The target was the phage gp6-like head-tail connector protein from Eubacteriales.

Target sequence: MPIPEEYQDLVRSYCQEPEPDEADLLALNQAWDSSAAYLEGAGVSRPPVENVARTALWLGVMLPMVLDGYDQRGAQFEQGKLQDNPVFRRKLVQLKLTEPLPEEAGP

Starting nanobody, numbered sequentially along the chain: QVQLQESGGGLVQAGSSLRLACAATGSLPRILLMGWYRQAPGKQRGMVAIIYSSRKIKYADSVKGRFTISRDNAKNTVYLQMNSLKPEDTATYYCHALTFDFRYGGVDLNLYWGQGTQVTVSS

Predicted starting complex, target first:
């Protein structure tokens, strides 16, 4: 689910991306969708439009989550920051430990 | 602090029109949306109309086609044009605004309400 039209400028401003290119817009929409899905899994649905007080609370949680997800897309692709990610390090160690050995000179 | 002042209520006959106004004043964070709720005696507040800063508009089903919300950004004022009024529209009408202000580590979203203006529609 992409960012709803009514919140697009709010999300872009909060994430300091007022004029996102196509890739950044895709990343913003993915962060929004992932944040909303996380909240749905936790029993928190998007409030109906008429419940403006709950919408305020919901946006107050959604926006920081979207920013975190949006910023962390770069952490997965930026060399130094990924080294501090324990999930990334565990996968890298696994790859290193399972690296195939060169073939031995045959019989 | 945001202060909301409603005006334009009154007593009218069914089929008449009224125009409500709501002016937002004070030290303003940015406004995400403004709109109108109404409350009849013994009822919960119900949404009437919302206008977002994106200019997207939402109406309650019961007022679609009869009520029109608009905004004057220069005056931070929102209007509700109410046509073809019915006795069922009798209520106290409250203006509301949702503001936002970006803070270190988060966002403050605050909801403000006006004092209300009475609309009474007689048969």

Every structure and binding outcome described here was computed rather than measured.

The first candidate was p.Lys58Tyr/p.Leu98Pro/p.Val107Pro. Binder Lys58, in CDR2, had grazed target Val49, while in CDR3 Leu98 had rested on target Val52 and Ala56, and Val107 on Tyr14, Gly60 and Leu63. Predicted affinity decreased. Tyr58 hydrogen-bonded to target Glu6 and Pro107 added Pro64 and Lys91, but Pro98 lost Ala56, and framework Tyr37 lost its hydrogen bond to the target's Glu50 backbone. The prolines may have distorted CDR3.

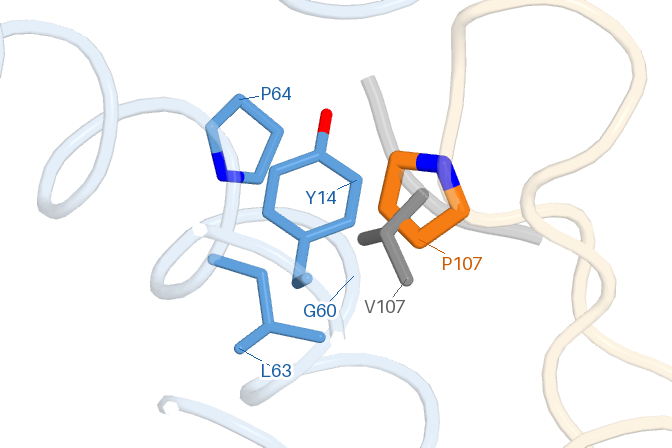
Overlay of p.Val107Pro near target Tyr14, Gly60, Leu63 and Pro64, with the old side chain gray, the new orange and target residues blue. Here and below, any dashes link polar atoms that lie close in one sampled model; the text goes by what most predictions agree on, which may be fewer bonds.

Next, p.Leu98Ser/p.Leu109Phe changed two CDR3 leucines that both touched target Ala56, with Leu109 also meeting Leu59. This gave a predicted gain and became the incumbent. Ser98 only brushed target Val52, whereas Phe109 added Leu10. The ring plausibly filled the hydrophobic surface better, though the substitutions were not tested separately.

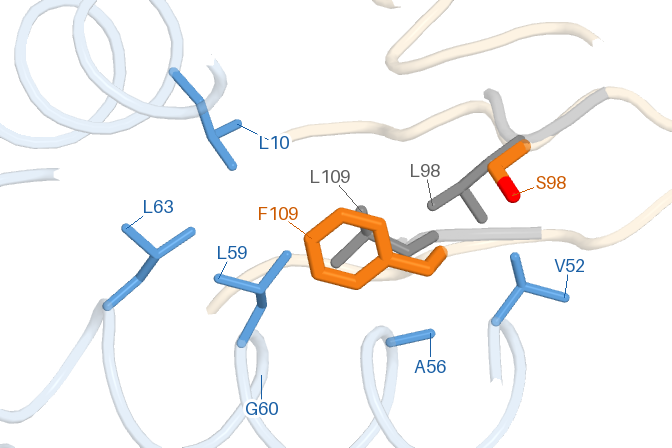
Overlay of p.Leu98Ser/p.Leu109Phe near target Leu10, Val52, Ala56 and Leu59.

In p.Phe100Tyr/p.Val107Pro, the old CDR3 phenylalanine had lain against target Leu10, and the valine against Tyr14 and Leu63. The calculation disfavored the pair. Tyr100 kept Leu10 and Pro107 again made extra contacts, so contacts did not explain it. Both losses so far shared Pro107, suggesting a backbone cost.

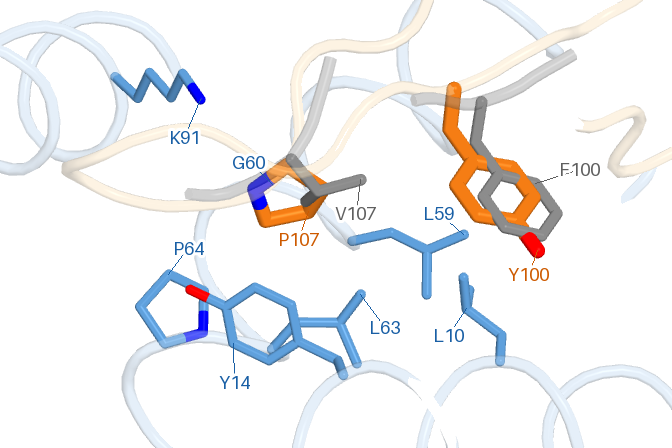
Substitutions p.Phe100Tyr/p.Val107Pro beside target Leu10, Tyr14, Leu63 and Pro64.

Candidate p.Tyr52Phe/p.Ser54Asn/p.Phe100Tyr paired that change over target Leu10 with two in CDR2, where Tyr52 had contacted target Glu6 and Ser54 had skimmed Glu5 and Glu6. It was expected to be a stronger binder and took over as incumbent. Phe52 and binder Ile50 now reached target Val49, Asn54 hydrogen-bonded to the Glu5 backbone, and binder Lys58 formed a salt bridge with Glu50. Tyr100 stayed on Leu10, so a better-seated CDR2 was the likelier cause.

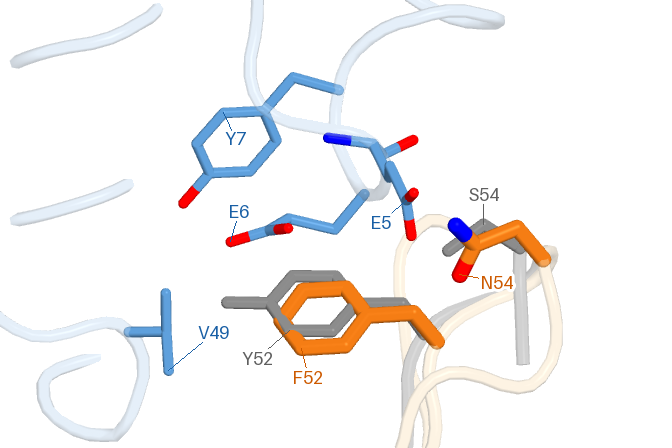
Substitutions p.Tyr52Phe/p.Ser54Asn beside target Glu5, Glu6, Tyr7 and Val49.

With p.Lys58Arg/p.Gly105Phe, the changes fell on that bridging lysine and a CDR3 glycine at the fringe of target Asn85. Predicted affinity was essentially unchanged, and the incumbent stayed. Arg58 traded the bridge for packing on target Val49, and Phe105 met Leu82, Asn85 and Phe88. Gains and losses may have cancelled.

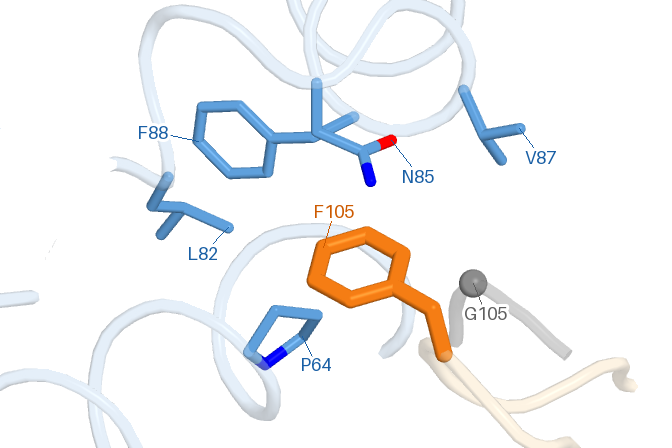
Substitution p.Gly105Phe beside target Leu82, Asn85 and Phe88.

Then p.Phe52Pro/p.Tyr100Asp replaced the rings covering target Glu6 and Val49, and Leu10, respectively. The predicted loss was large, and no reliable complex emerged. Proline could have disrupted CDR2, and aspartate would be a poor partner for leucine.

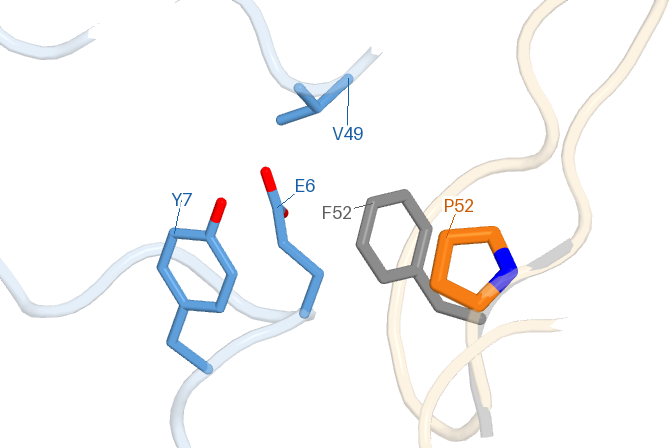
Substitution p.Phe52Pro, placed on the incumbent's pose, near target Glu6, Tyr7 and Val49.

Candidate p.Phe52Tyr/p.Tyr104Gly/p.Gly106Asp altered the ring on target Glu6 and Val49, a CDR3 tyrosine without a steady partner, and a glycine skirting Tyr14. The calculation was indifferent, leaving the incumbent in place. Tyr52 lost Val49, Asp106 stayed peripheral, and binder Gly105 gained a backbone hydrogen bond to Tyr14. Tyr104 appeared dispensable.

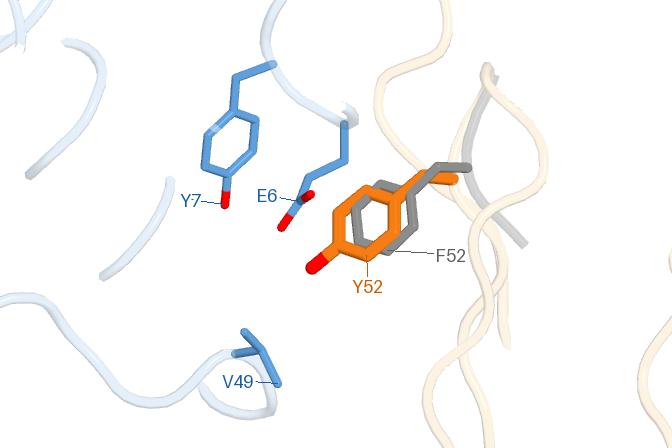
Substitution p.Phe52Tyr beside target Glu6, Tyr7 and Val49.

Before p.Leu33Phe/p.Ile50Val/p.Phe52Gly, CDR1 Leu33 had touched target Val52, while Ile50 and Phe52 shared Val49. Predicted affinity fell sharply, with no trustworthy pose. Shrinking both CDR2 residues probably uncovered Val49, and Phe33 may have been too bulky.

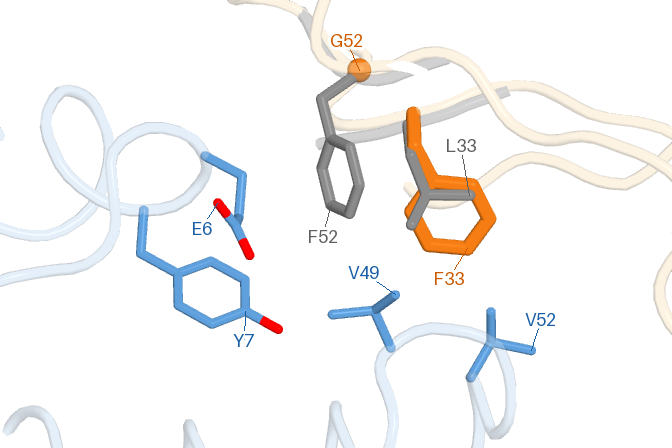
Substitutions p.Leu33Phe/p.Phe52Gly, placed on the incumbent's pose, near target Glu6, Val49 and Val52.

In CDR3, p.Phe102Trp/p.Phe109Ile replaced one ring lying on target Leu10, Ser13 and Tyr14 and another spanning Leu10, Ala56 and Leu59. The result was expected to be a weaker binder. Trp102 kept the same partners, but Ile109 fell short of Leu10, the more visible weakness.

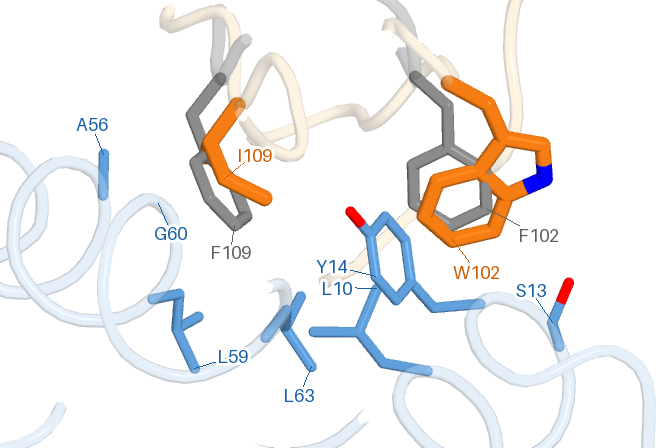
Substitutions p.Phe102Trp/p.Phe109Ile beside target Leu10, Tyr14, Ala56 and Leu59.

Candidate p.Asn54Tyr/p.Gly106Leu/p.Phe109Pro changed the asparagine bonded to target Glu5, the glycine near Tyr14 and the ring reaching Leu10 and Leu59. It was strongly disfavored by the calculation. Tyr54 packed on Glu5 and Glu6 without the hydrogen bond, Leu106 remained marginal, and Pro109 retained only Ala56. Lost hydrophobic cover probably contributed.

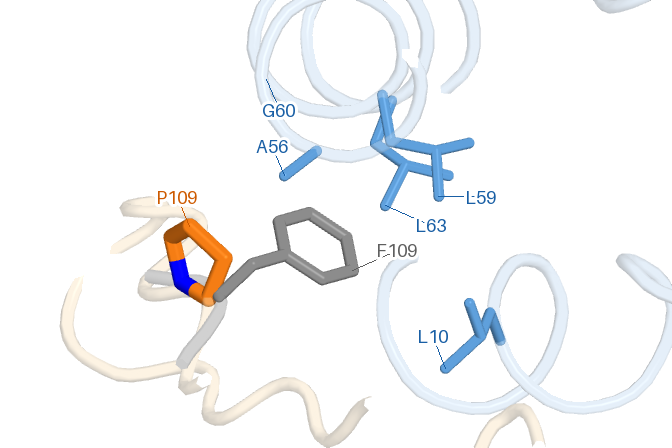
Substitution p.Phe109Pro beside target Leu10, Ala56 and Leu59.

Next, p.Ile50Arg/p.Ser98Glu/p.Gly105Arg put charges where the binder had packed against target Val49 and lightly touched Val52 and Asn85. A large predicted loss followed. None of the new side chains made firm contact, and binder Tyr37 lost its hydrogen bond to target Glu50. Unpaired charges beside the valines were probably costly.

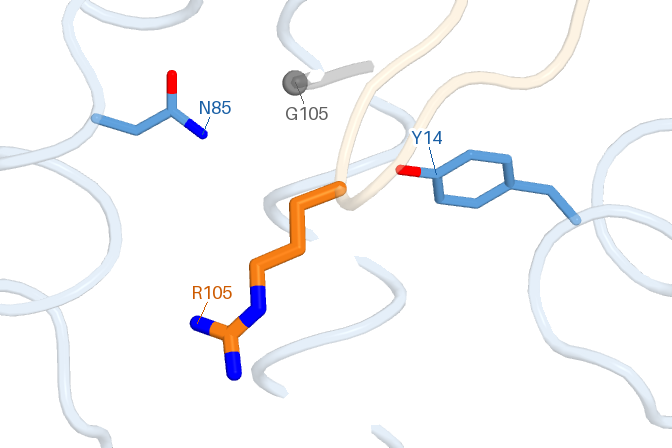
Overlay of p.Gly105Arg near target Tyr14 and Asn85.

The residues changed by p.Leu33Ile/p.Ile50Thr/p.Tyr100His had covered target Val52, Val49 and Leu10, respectively. This candidate was expected to be a much weaker binder, and its placement was uncertain. Threonine and histidine may have been too polar for those surfaces.

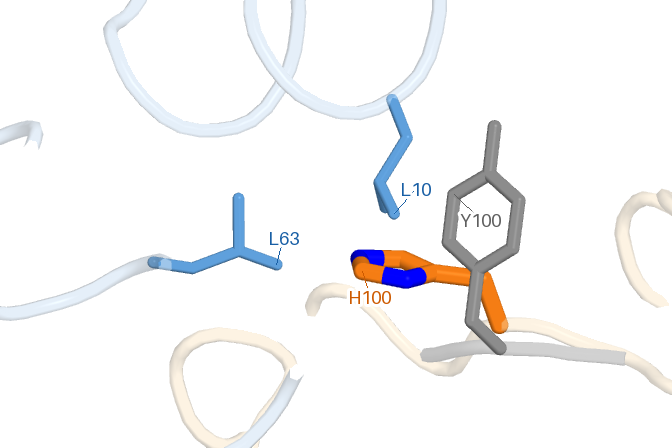
Substitution p.Tyr100His, placed on the incumbent's pose, near target Leu10 and Leu63.

At the base of CDR3, p.His96Tyr/p.Ser98Ile enlarged a histidine resting on target Val52 and a serine just within its reach. Predicted affinity decreased steeply. Both new residues packed on Val52, but binder Leu33 lost it, and binder Arg30 lost a hydrogen bond to target Ser13. Crowding may have displaced CDR1.

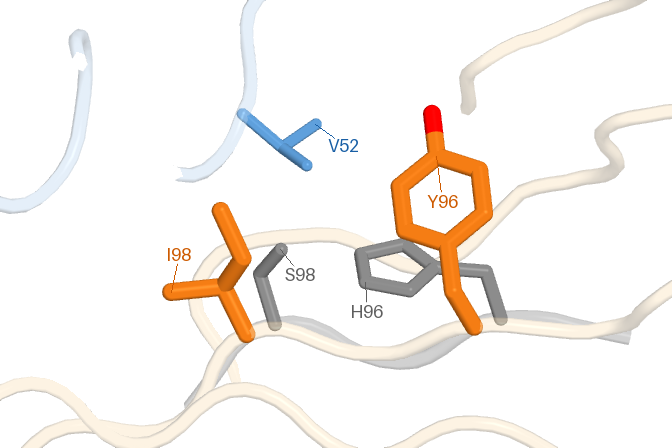
Substitutions p.His96Tyr/p.Ser98Ile beside target Val52.

Candidate p.Gly105Leu/p.Phe109Ile/p.Leu111Tyr altered the glycine near target Asn85, the ring across Leu10, Ala56 and Leu59, and a CDR3 leucine on Val52 and Ala53. The calculation heavily disfavored it and found no dependable binding mode. Ile109 had featured in a loss already, and Tyr111 may have been oversized.

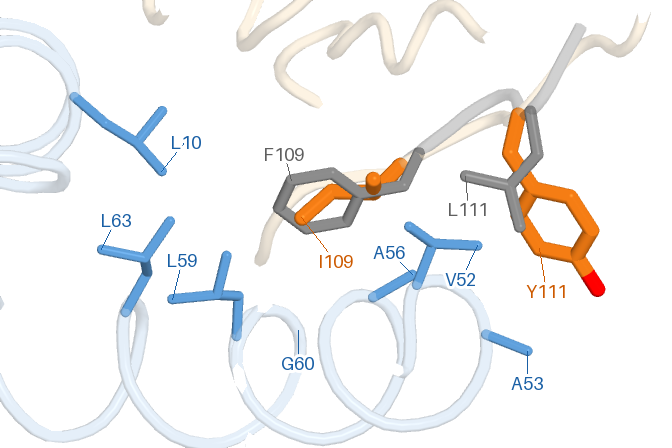
Substitutions p.Phe109Ile/p.Leu111Tyr with target Leu10, Val52, Ala53 and Leu59.

For p.Leu32Phe/p.Tyr100Arg, the old CDR1 leucine had touched target Tyr7, and the tyrosine Leu10. The predicted loss was again large. Phe32 added Leu10 and Leu59, and Arg100 stayed on Leu10, but binder Leu33 and Arg30 lost Val52 and Ser13. A shifted CDR1 or a charge against leucine could account for it.

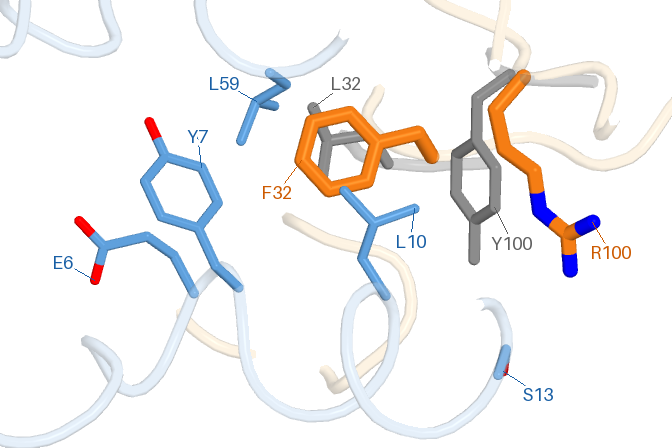
Substitutions p.Leu32Phe/p.Tyr100Arg beside target Tyr7, Leu10 and Leu59.

Then p.Lys58Leu/p.Phe109Tyr replaced the lysine paired with target Glu50 and the ring on Leu10, Ala56 and Leu59. Predicted affinity dropped. Leu58 gave up the salt bridge and only grazed target Val49. Tyr109 kept its partners, though its hydroxyl may have suited that nonpolar patch poorly.

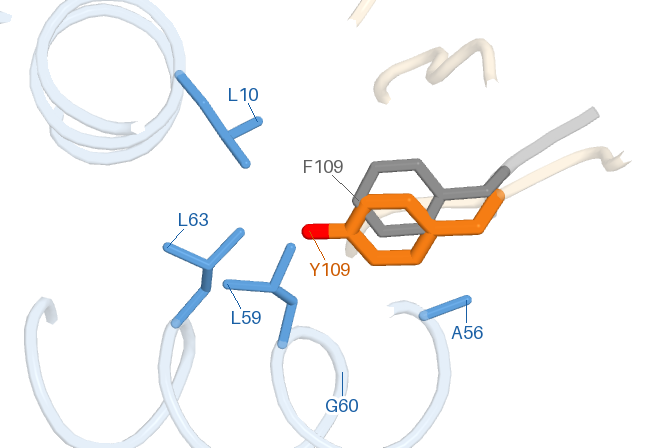
Substitution p.Phe109Tyr beside target Leu10, Ala56 and Leu59.

On its own, p.Lys58Phe also replaced the partner of target Glu50. It was favored by the calculation and became the incumbent. Phe58 packed on target Glu6 and Val49, Phe52 reached Tyr7, and binder Lys56 moved its salt bridge from Glu6 to Glu5. Ring packing apparently outweighed the lost Glu50 bridge. Tyr58 had reached the same residues earlier, but its result was confounded by two prolines.

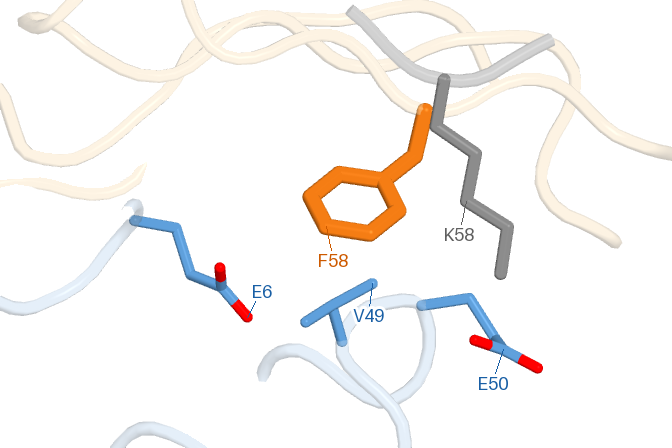
Substitution p.Lys58Phe beside target Glu6, Val49 and Glu50.

Candidate p.Phe102Leu/p.Phe109Leu shrank two CDR3 rings that shared target Leu10. It was expected to be a weaker binder. Both leucines kept their other partners but missed Leu10, suggesting that the rings' reach mattered.

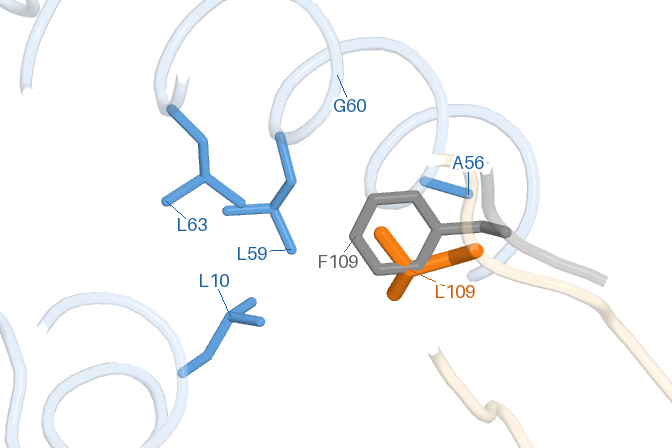
Substitution p.Phe109Leu beside target Leu10, Ala56 and Leu59.

The best design carried p.Tyr52Phe/p.Ser54Asn/p.Lys58Phe/p.Leu98Ser/p.Phe100Tyr/p.Leu109Phe. It had a confidently modelled interface and was expected to be a far stronger binder than the start.

Final sequence: QVQLQESGGGLVQAGSSLRLACAATGSLPRILLMGWYRQAPGKQRGMVAIIFSNRKIFYADSVKGRFTISRDNAKNTVYLQMNSLKPEDTATYYCHASTYDFRYGGVDFNLYWGQGTQVTVSS

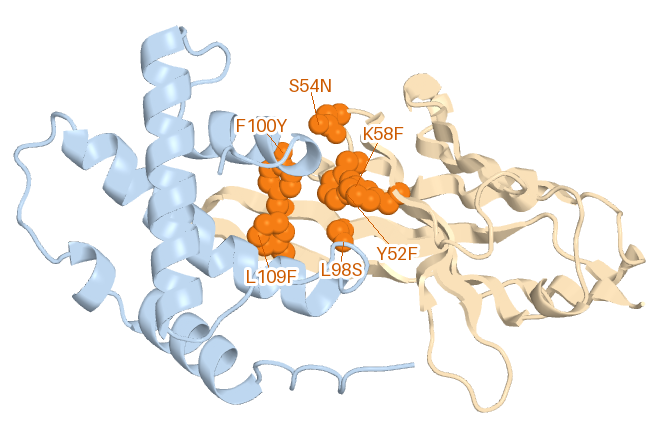
The final complex, with the target pale blue, the binder pale orange and side chains differing from the start as orange spheres.

Overall, the predictions favored aromatic cover for the target's helical patch around Leu10, Tyr14, Ala56 and Leu59, supplied by binder Tyr100, Phe102 and Phe109, with Val107 alongside. They also favored hydrophobic CDR2 residues, Ile50, Phe52 and Phe58, around target Val49 and neighboring Glu6. Target Val52 was best served by binder Leu33, His96 and Leu111, with a small Ser98 leaving room. Polar support came from binder Asn54 and Lys56 at target Glu5, and Tyr37 at Glu50.

The calculation disfavored candidates with prolines in these loops, charged or more polar residues at binder positions 50 and 100, extra bulk around target Val52, or a smaller side chain at binder position 109. Only Phe58 was tested alone, so the other preferences remained inferences from combined substitutions.